# Mutations in a minibinder designed against an IS110-family transposase

A tyrosine stands out among the isoleucines and leucines near the start of the target chain, offering its broad aromatic face from the side of a helix. The target is an IS116/IS110/IS902-family transposase from Bacillota, possibly a single domain of it, and the binder is a two-helix protein of 70 residues.

Target sequence: MELQQTIALIQVYQQQIEEIESEINELMSKIDSPITSVPGIANKMAAVIISETNNFKDFNSAEQVLAYAGLDPSVYQSGQLTSTHSKMVKRGSKYLRYAIFNATKYVCHWDSTFNAYLAKKRAEGKPYNVAVSHAAKKLTRVLFHLVKANVAFIPLA

Starting binder: LSEVFILKVKAFFLFLFEPILKILKSNSSEEEQIKALKKLEKEAKKTIKDFEPEAKKELKEEKKSSSSSN

Co-folded model of the target and the binder:
């Protein structure tokens, strides 16, 4: 592929990404989800989490969300989580897992409680990605609560 | 269409376009870039097939509730 054609393609995809990000920002303002109140969760990762969970409506518990994200496979094996949404849970979502893991890294950086939790898991001898996985499970339970209760996150500095 | 369904469609395209852009900007050879793009296309097609039943359900539910959006 010629260099000029490659530059033109890069510019097209950059423009498409910018337009999509703008549209996502507009949609997120209308949805007004409490999960963006968590320090380190911005509209991009929030949009993935909300879209992959149908704004958490497809789930009756945080454990069902964890199973769908592939963060707790034992719940996935224990059977159907709800009769109306079992097909989606069985398939899993790499996009939800990616978004939760990415968000968790930022939340552990910007929120003091999550920072301390990650540090505790690391001090226990867990590898970084394992420690983040534990923090991701904690974050997922928090997000589920915020959405179901419709309350903003209150950081404990 | 529900705002969450539209958001899901937009997020899917973002997950498709950002890796394409990353591959195009890489220092990899053209042959390596084409290989990576074909792998991404294969994963995107698989995701679309997994997504289709859910998308059809959302469209059916959206038709039922479209008059309630203001």
């Amino acid at each position: 592929m010629e260099l000029q054609q490659t530059i033109a393609l890069i510019q097209v995809y950059q423009q498409q990404i910018e337009e999509i990000e703008s549209e996502i920002n507009e949609l997120m303002s209308k949805i007004d989800s409490p999960i963006t109140s968590v320090p380190g969760i911005a509209n991009k990762m929030a949009a993935v989490i909300i879209s992959e969970t149908n704004n958490f409506k497809d789930f009756n518990s945080a454990e069902q969300v964890l199973a769908y994200a592939g963060l707790d496979p034992s719940v996935y094996q224990s059977g159907q989580l709800t009769s109306t949404h079992s097909k989606m849970v069985k398939r899993g979502s790499k996009y939800l897992r990616y978004a939760i893991f990415n968000a968790t890294k930022y939340v552990c950086h910007w929120d003091s409680t999550f920072n301390a939790y990650l540090a505790k898991k690391r001090a226990e001898g867990k590898p970084y990605n394992v420690a983040v996985s534990h923090a991701a499970k904690k974050l997922t339970r928090v997000l589920f609560h915020l959405v179901k209760a419709n309350v903003a996150f209150i950081p404990l500095a | 269409l529900s705002e969450v369904f539209i958001l899901k469609v937009k997020a899917f395209f973002l997950f498709l376009f950002e890796p394409i852009l990353k591959i195009l900007k890489s220092n990899s050879s053209e042959e390596e870039q084409i290989k990576a793009l074909k792998k991404l296309e294969k994963e995107a097609k698989k995701t679309i097939k997994d997504f289709e039943p859910e998308a059809k359900k959302e469209l059916k539910e959206e038709k039922k509730s479209s008059s309630s959006s203001n």

Every structure and binding outcome here is computed, with no experimental measurement behind it.

In the starting model, the binder's first helix supplies most of the interface, running along a largely hydrophobic strip from target Leu9 to Ile31. All mutations are in the binder, and each design is made from the best design so far and compared with it.

## p.Leu7Glu + p.Leu21Met + p.Glu43Gln + p.Glu54Asp

This combination is predicted to be damaging. At the start, binder Leu7 nestles among target Ile24, Leu27, Met28, Ala47 and Ile50, while binder Glu43 forms a salt bridge with target Lys94. The mutant cannot be placed reliably on the target. Burying a charge at position 7 is a plausible cause, although the other mutations may contribute.

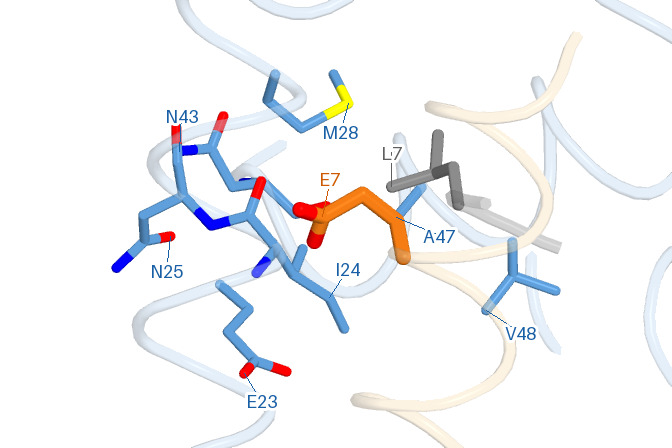
The p.Leu7Glu variant laid onto the earlier pose, with the old side chain gray, the new one orange and target residues, including Ile24, Met28 and Ala47, blue. These views use one predicted model apiece and draw its polar contacts as dashes; the discussion ignores those that don't recur across predictions.

## p.Asp50Tyr

Computed binding goes down with p.Asp50Tyr. Asp50, in the binder's second helix, has no persistent partner on the target, and the tyrosine variant yields no dependable model of the complex. The contacts do not explain the loss.

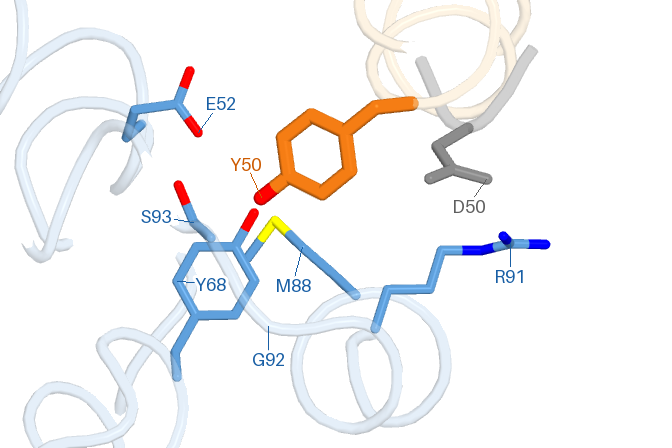
The p.Asp50Tyr variant laid onto the earlier pose, near target Glu52, Met88 and Arg91.

## p.Asp50Glu

The mutation p.Asp50Glu is predicted to be tolerated, and is not kept. The longer acid reaches target Arg91 to form a salt bridge. However, binder Lys8 now lies near that same positive charge, and binder Ile6 loses contact with target Leu27, which may offset any gain.

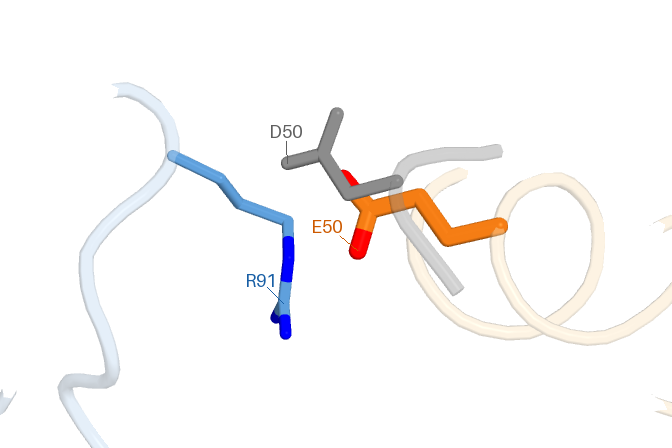
The p.Asp50Glu site with target Arg91.

## p.Phe15Trp + p.Phe17Thr + p.Leu21His + p.Leu24Asp

This design scores below the starting binder. Binder Phe17, Leu21 and Leu24 originally gather around target Tyr13, and binder Phe15 rests on target Val48, Tyr95 and Tyr98. No trustworthy arrangement emerges for the mutant. Polar side chains probably suit the hydrophobic surroundings of target Tyr13 poorly, but no single mutation can be blamed.

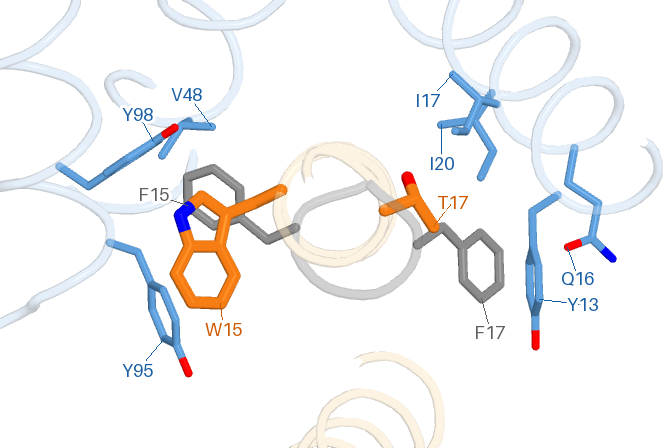
Close-up of p.Phe17Thr and p.Phe15Trp with target Tyr13, Ile17, Val48 and Tyr95.

## p.Glu30Asp

Computed binding is essentially unchanged by p.Glu30Asp. Either acid at this second-helix position only grazes target Met1, so shortening the side chain appears to matter little. The starting binder remains the best design so far.

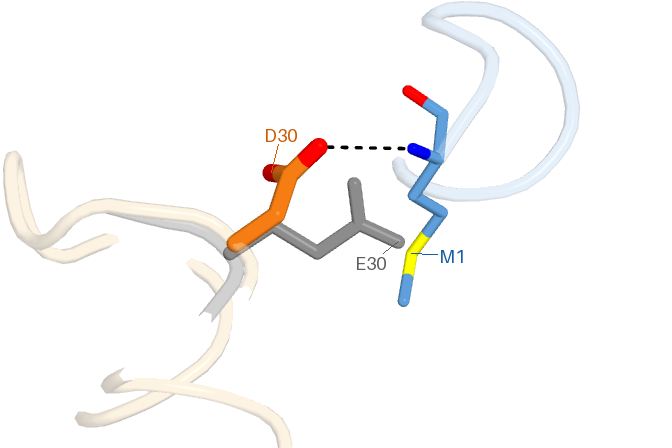
The p.Glu30Asp site beside target Met1.

## p.Phe15Trp + p.Phe17Trp + p.Leu21Phe + p.Glu54Asp

Together, these mutations are predicted to be damaging. Binder Phe17 and Leu21 already lie against target Tyr13 and Ile17, and binder Phe15 against target Val48. With all three enlarged, the binder's position becomes uncertain. The bigger rings may crowd the interface, though their effects cannot be separated from each other or from that of p.Glu54Asp.

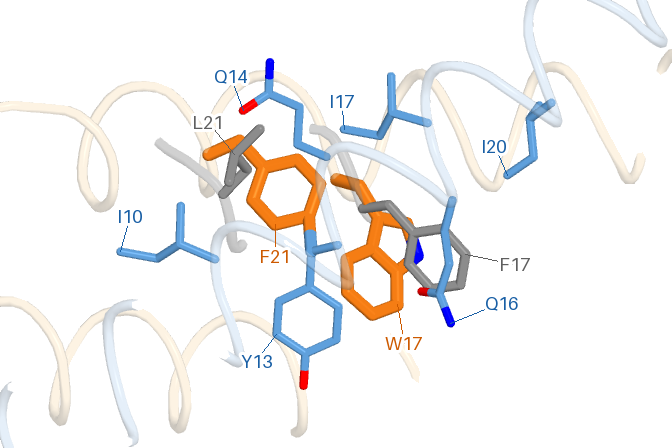
Close-up of p.Leu21Phe and p.Phe17Trp with target Ile10, Tyr13, Ile17 and Ile20.

## p.Ala11Val

The mutation p.Ala11Val is predicted to be strongly advantageous and is carried forward. Ala11, in the binder's first helix, only skims target Ile24, Val48 and Ser51, whereas valine sits against target Ala47 and Val48. Its two extra methyl groups probably fill a gap between the patches covered by binder Leu7 and Leu14, burying more nonpolar surface. As the only change, it accounts for the gain.

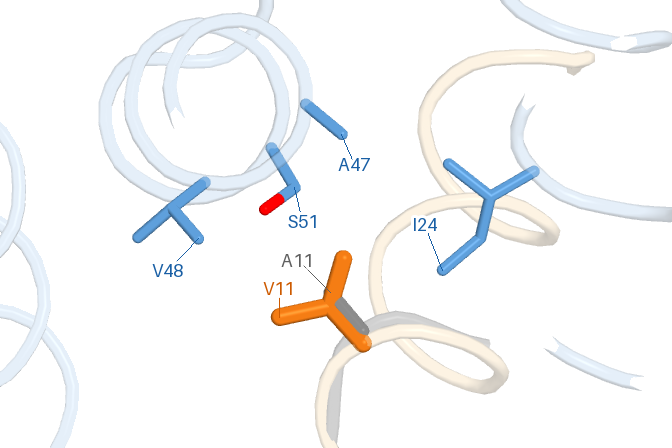
The p.Ala11Val site with target Ile24, Ala47, Val48 and Ser51.

## p.Glu3Asp + p.Leu7Ile + p.Phe12Tyr + p.Leu24Ile

This set scores far below the Val11 design. Binder Ile7 keeps target Leu27 and Ala47 and adds Ile31, but gives up Ile24, Met28, Ile50 and Ser51. Binder position 24 also loses target Leu9. Binder Asp3 gains a salt bridge to target Lys30, and binder Tyr12 has no steady partner. Isoleucine branches closer to the backbone than leucine, so a poorer fit is a likely contributor despite their equal size.

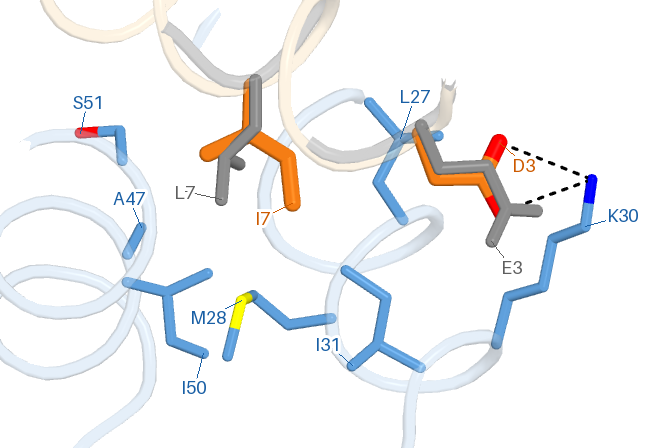
Close-up of p.Leu7Ile and p.Glu3Asp with target Leu27, Lys30, Ile31 and Ala47.

## p.Glu3Leu + p.Phe13Tyr + p.Leu21Val + p.Ile34Lys

Computed binding goes up, and all four mutations are carried forward. Binder Glu3 lies on target Leu27 and Lys30, while its replacement lies on Lys30 and Ile31, where a nonpolar side chain may be more suitable. The smaller binder Val21 keeps target Tyr13 and Gln14 but loses Ile10 and Ile17. Binder position 13 still only brushes target Ile20, and position 34 stays off the interface. These contacts do not single out a cause.

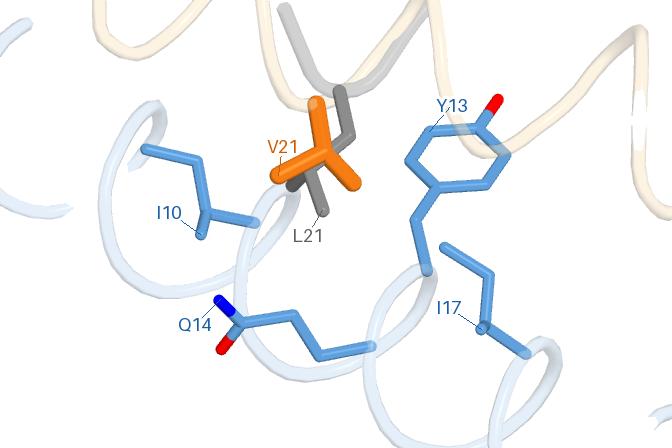
The p.Leu21Val site with target Ile10, Tyr13, Gln14 and Ile17.

## p.Leu3Gln + p.Phe12Thr + p.Tyr13Phe + p.Phe17Tyr

The result scores below the best design so far. Binder Gln3 touches target Leu27 instead of Lys30 and Ile31, binder Thr12 picks up target Tyr95, and binder Tyr17 retains the phenylalanine's partners. Other contacts appear too, including a hydrogen bond from binder Gln33 to target Thr6. The contacts offer no clear explanation, although added polarity at positions 3 and 17 might be costly.

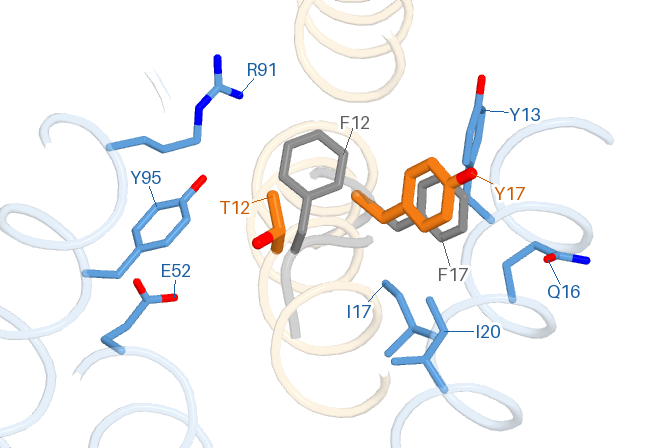
Close-up of p.Phe17Tyr and p.Phe12Thr with target Tyr13, Gln16, Ile20 and Tyr95.

## p.Ser67Gly

The predicted effect of p.Ser67Gly is neutral, and serine stays. This position lies near the binder's C terminus, where neither residue engages the target.

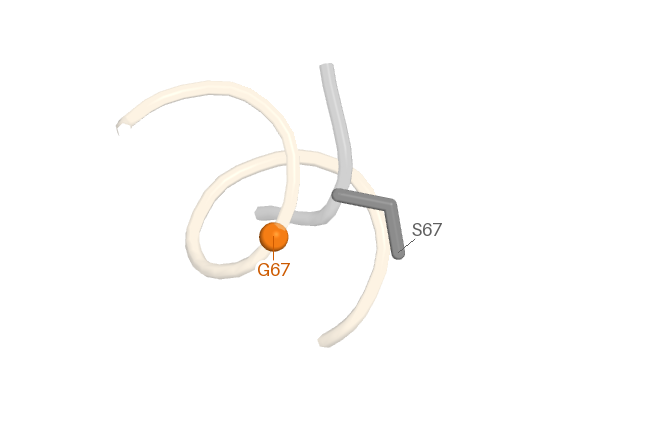
The p.Ser67Gly site, with no target residue near enough to be drawn.

## p.Ile6Ser + p.Leu14Ile + p.Leu24Val + p.Glu43Lys

With these mutations, computed binding goes down sharply. Beforehand, binder Leu14 spans target Ile17, Ile20, Glu21 and Lys44, binder Leu24 covers target Ile10 and Tyr13, and binder Ile6 meets target Leu27. The mutant complex is too uncertain to interpret. The beta-branched replacements could disturb packing or helix stability, and binder Lys43 could repel target Lys94.

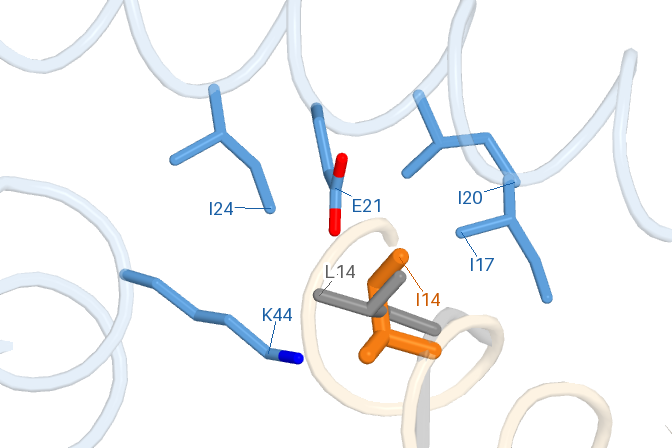
The p.Leu14Ile site with target Ile17, Ile20, Glu21, Ile24 and Lys44.

## p.Leu7His + p.Phe17Trp + p.Leu24Ser + p.Glu54Ile

This combination is predicted to be severely damaging. It makes two hydrophobic contact positions, 7 and 24, polar, enlarges the ring beside target Tyr13 and replaces a glutamate resting on target Met88. No reliable placement results. Histidine in the pocket around target Met28 and Ile50 may be unfavorable because its nitrogens would find few hydrogen-bond partners there.

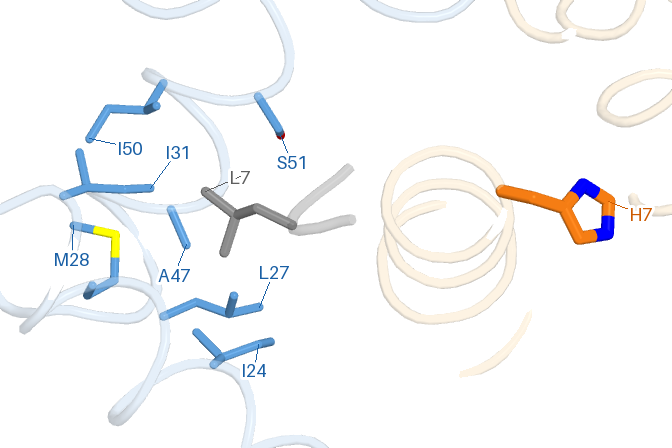
The p.Leu7His variant laid onto the earlier pose, among target Leu27, Met28, Ala47 and Ile50.

## p.Lys10Tyr + p.Val11Gln + p.Ile20Val + p.Phe51Leu

The mutant scores far below the best design so far. Tyrosine cannot reproduce the salt bridge from binder Lys10 to target Glu23, and glutamine brings a longer, polar side chain to where binder Val11 meets target Ala47 and Val48. Binder Ile20, which leans on target Tyr13, is also shortened. Any of these could matter, and the model is too uncertain to show new contacts.

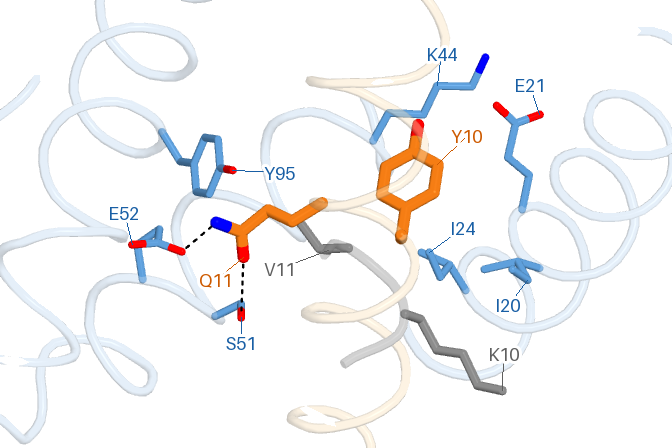
Close-up of p.Lys10Tyr and p.Val11Gln with target Ile20, Ile24, Lys44 and Ser51.

## p.Val4Pro + p.Ile6Gln + p.Phe17Asn + p.Glu54Met

Computed binding goes down steeply for this set. Binder positions 4, 6 and 54 keep their partners. Binder Asn17 forms a hydrogen bond with target Gln16 and still touches target Ile17, but no longer covers target Tyr13 or Ile20. Losing the aromatic ring plausibly outweighs both that bond and a new salt bridge from binder Lys8 to target Glu52. Proline may also unsettle the start of the helix.

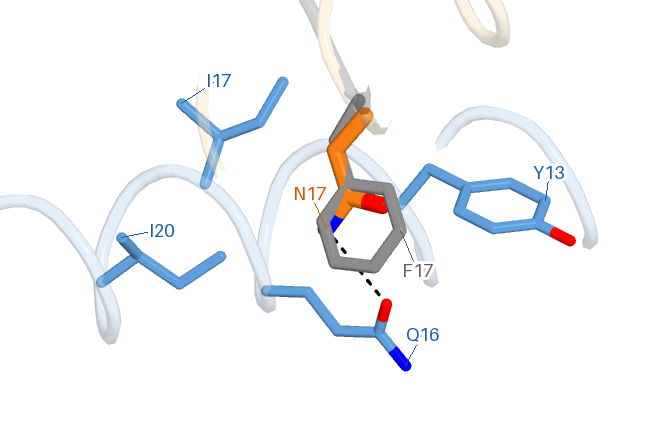
The p.Phe17Asn site with target Tyr13, Gln16, Ile17 and Ile20.

## p.Thr47Arg

The mutation p.Thr47Arg is predicted to be tolerated, and is not adopted. Binder Thr47 scarcely reaches target Arg91, whereas arginine pairs with target Glu52 and lies against target Tyr95. Elsewhere, binder Glu43 gains a salt bridge to target Lys94 and binder Leu14 loses target Glu21. The charge pairs may only repay the cost of displacing water and ordering long side chains.

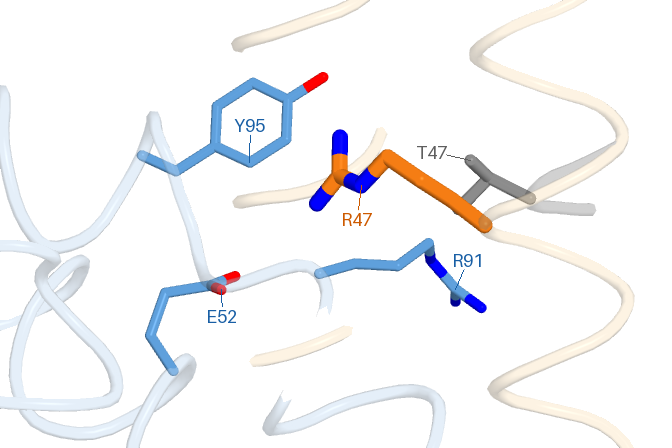
The p.Thr47Arg site with target Glu52, Arg91 and Tyr95.

## p.Leu7Phe

On its own, p.Leu7Phe is predicted to be highly damaging. The ring gains target Ile31 but loses target Ile24 and Ser51. Nearby, binder Val4 parts from target Ile50, and binder Ile6 from target Leu27. Phenylalanine seems too bulky for this pocket and may lever its neighbors away, suggesting that shape matters here as well as hydrophobicity.

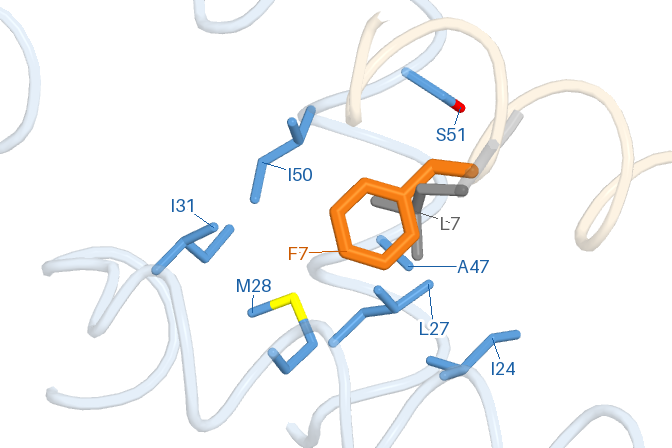
The p.Leu7Phe site with target Ile24, Leu27, Met28, Ile31 and Ile50.

## p.Ile6Lys + p.Pro19Ala + p.Pro53Lys + p.Lys56Glu

These mutations are jointly predicted to be advantageous and are kept. Binder Lys6 lies on target Leu27 as isoleucine does, presumably through its hydrocarbon stem. The other three positions make no lasting target contact before or after, and binder Val21 loses target Gln14, so contacts do not explain the gain. Removing a proline from each helix may stabilize the binder, but no design tests this separately.

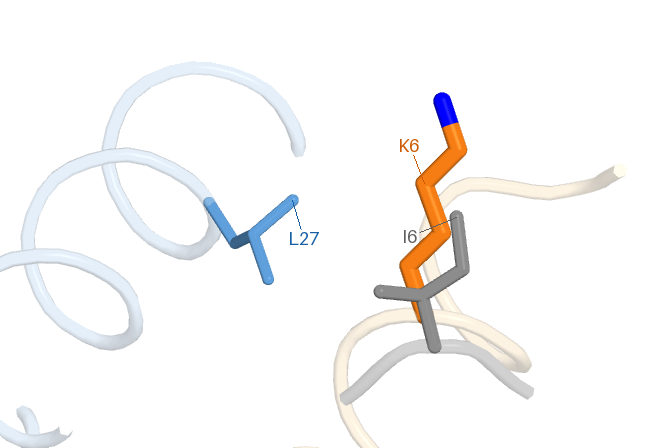
The p.Ile6Lys site with target Leu27.

## The resulting binder

The best design overall carries p.Glu3Leu + p.Ile6Lys + p.Ala11Val + p.Phe13Tyr + p.Pro19Ala + p.Leu21Val + p.Ile34Lys + p.Pro53Lys + p.Lys56Glu. It scores far above the starting binder, and its interface is modelled with confidence.

Final binder: LSLVFKLKVKVFYLFLFEAIVKILKSNSSEEEQKKALKKLEKEAKKTIKDFEKEAEKELKEEKKSSSSSN

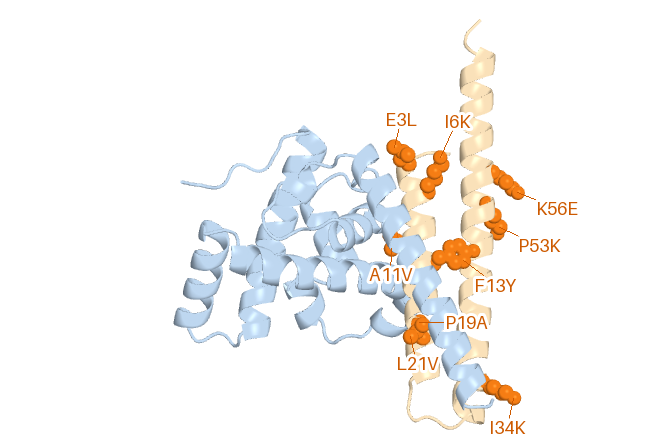
The final complex, with the target pale blue, the binder pale orange and side chains that differ from the start as orange spheres.

## What the target wants from a binder

The predictions favor a helix with a closely fitted hydrophobic face. The firmest evidence concerns binder positions 7 and 11. Leucine at 7 suits the pocket formed by target Ile24, Leu27, Met28, Ala47 and Ile50, and valine at 11, against target Ala47 and Val48, does far better than alanine.

Binder Leu14, Phe15, Phe17 and Leu24 extend this face, with Phe17 covering target Tyr13 and nearby isoleucines. Every design that changes them scores lower, though always alongside other mutations. Salt bridges from binder Lys10 to target Glu23 and from binder Glu18 to target Lys44 flank the core. At the margins, binder Leu3, Lys6 and Val21 all appear in favorable combinations, as does the removal of helical prolines.

The predictions argue against phenylalanine at position 7 and, less directly, against polar, oversized or differently branched replacements along the hydrophobic face. On the second helix, tyrosine at position 50 is disfavored, and new salt bridges to target Glu52 or Arg91 bring no clear computed benefit.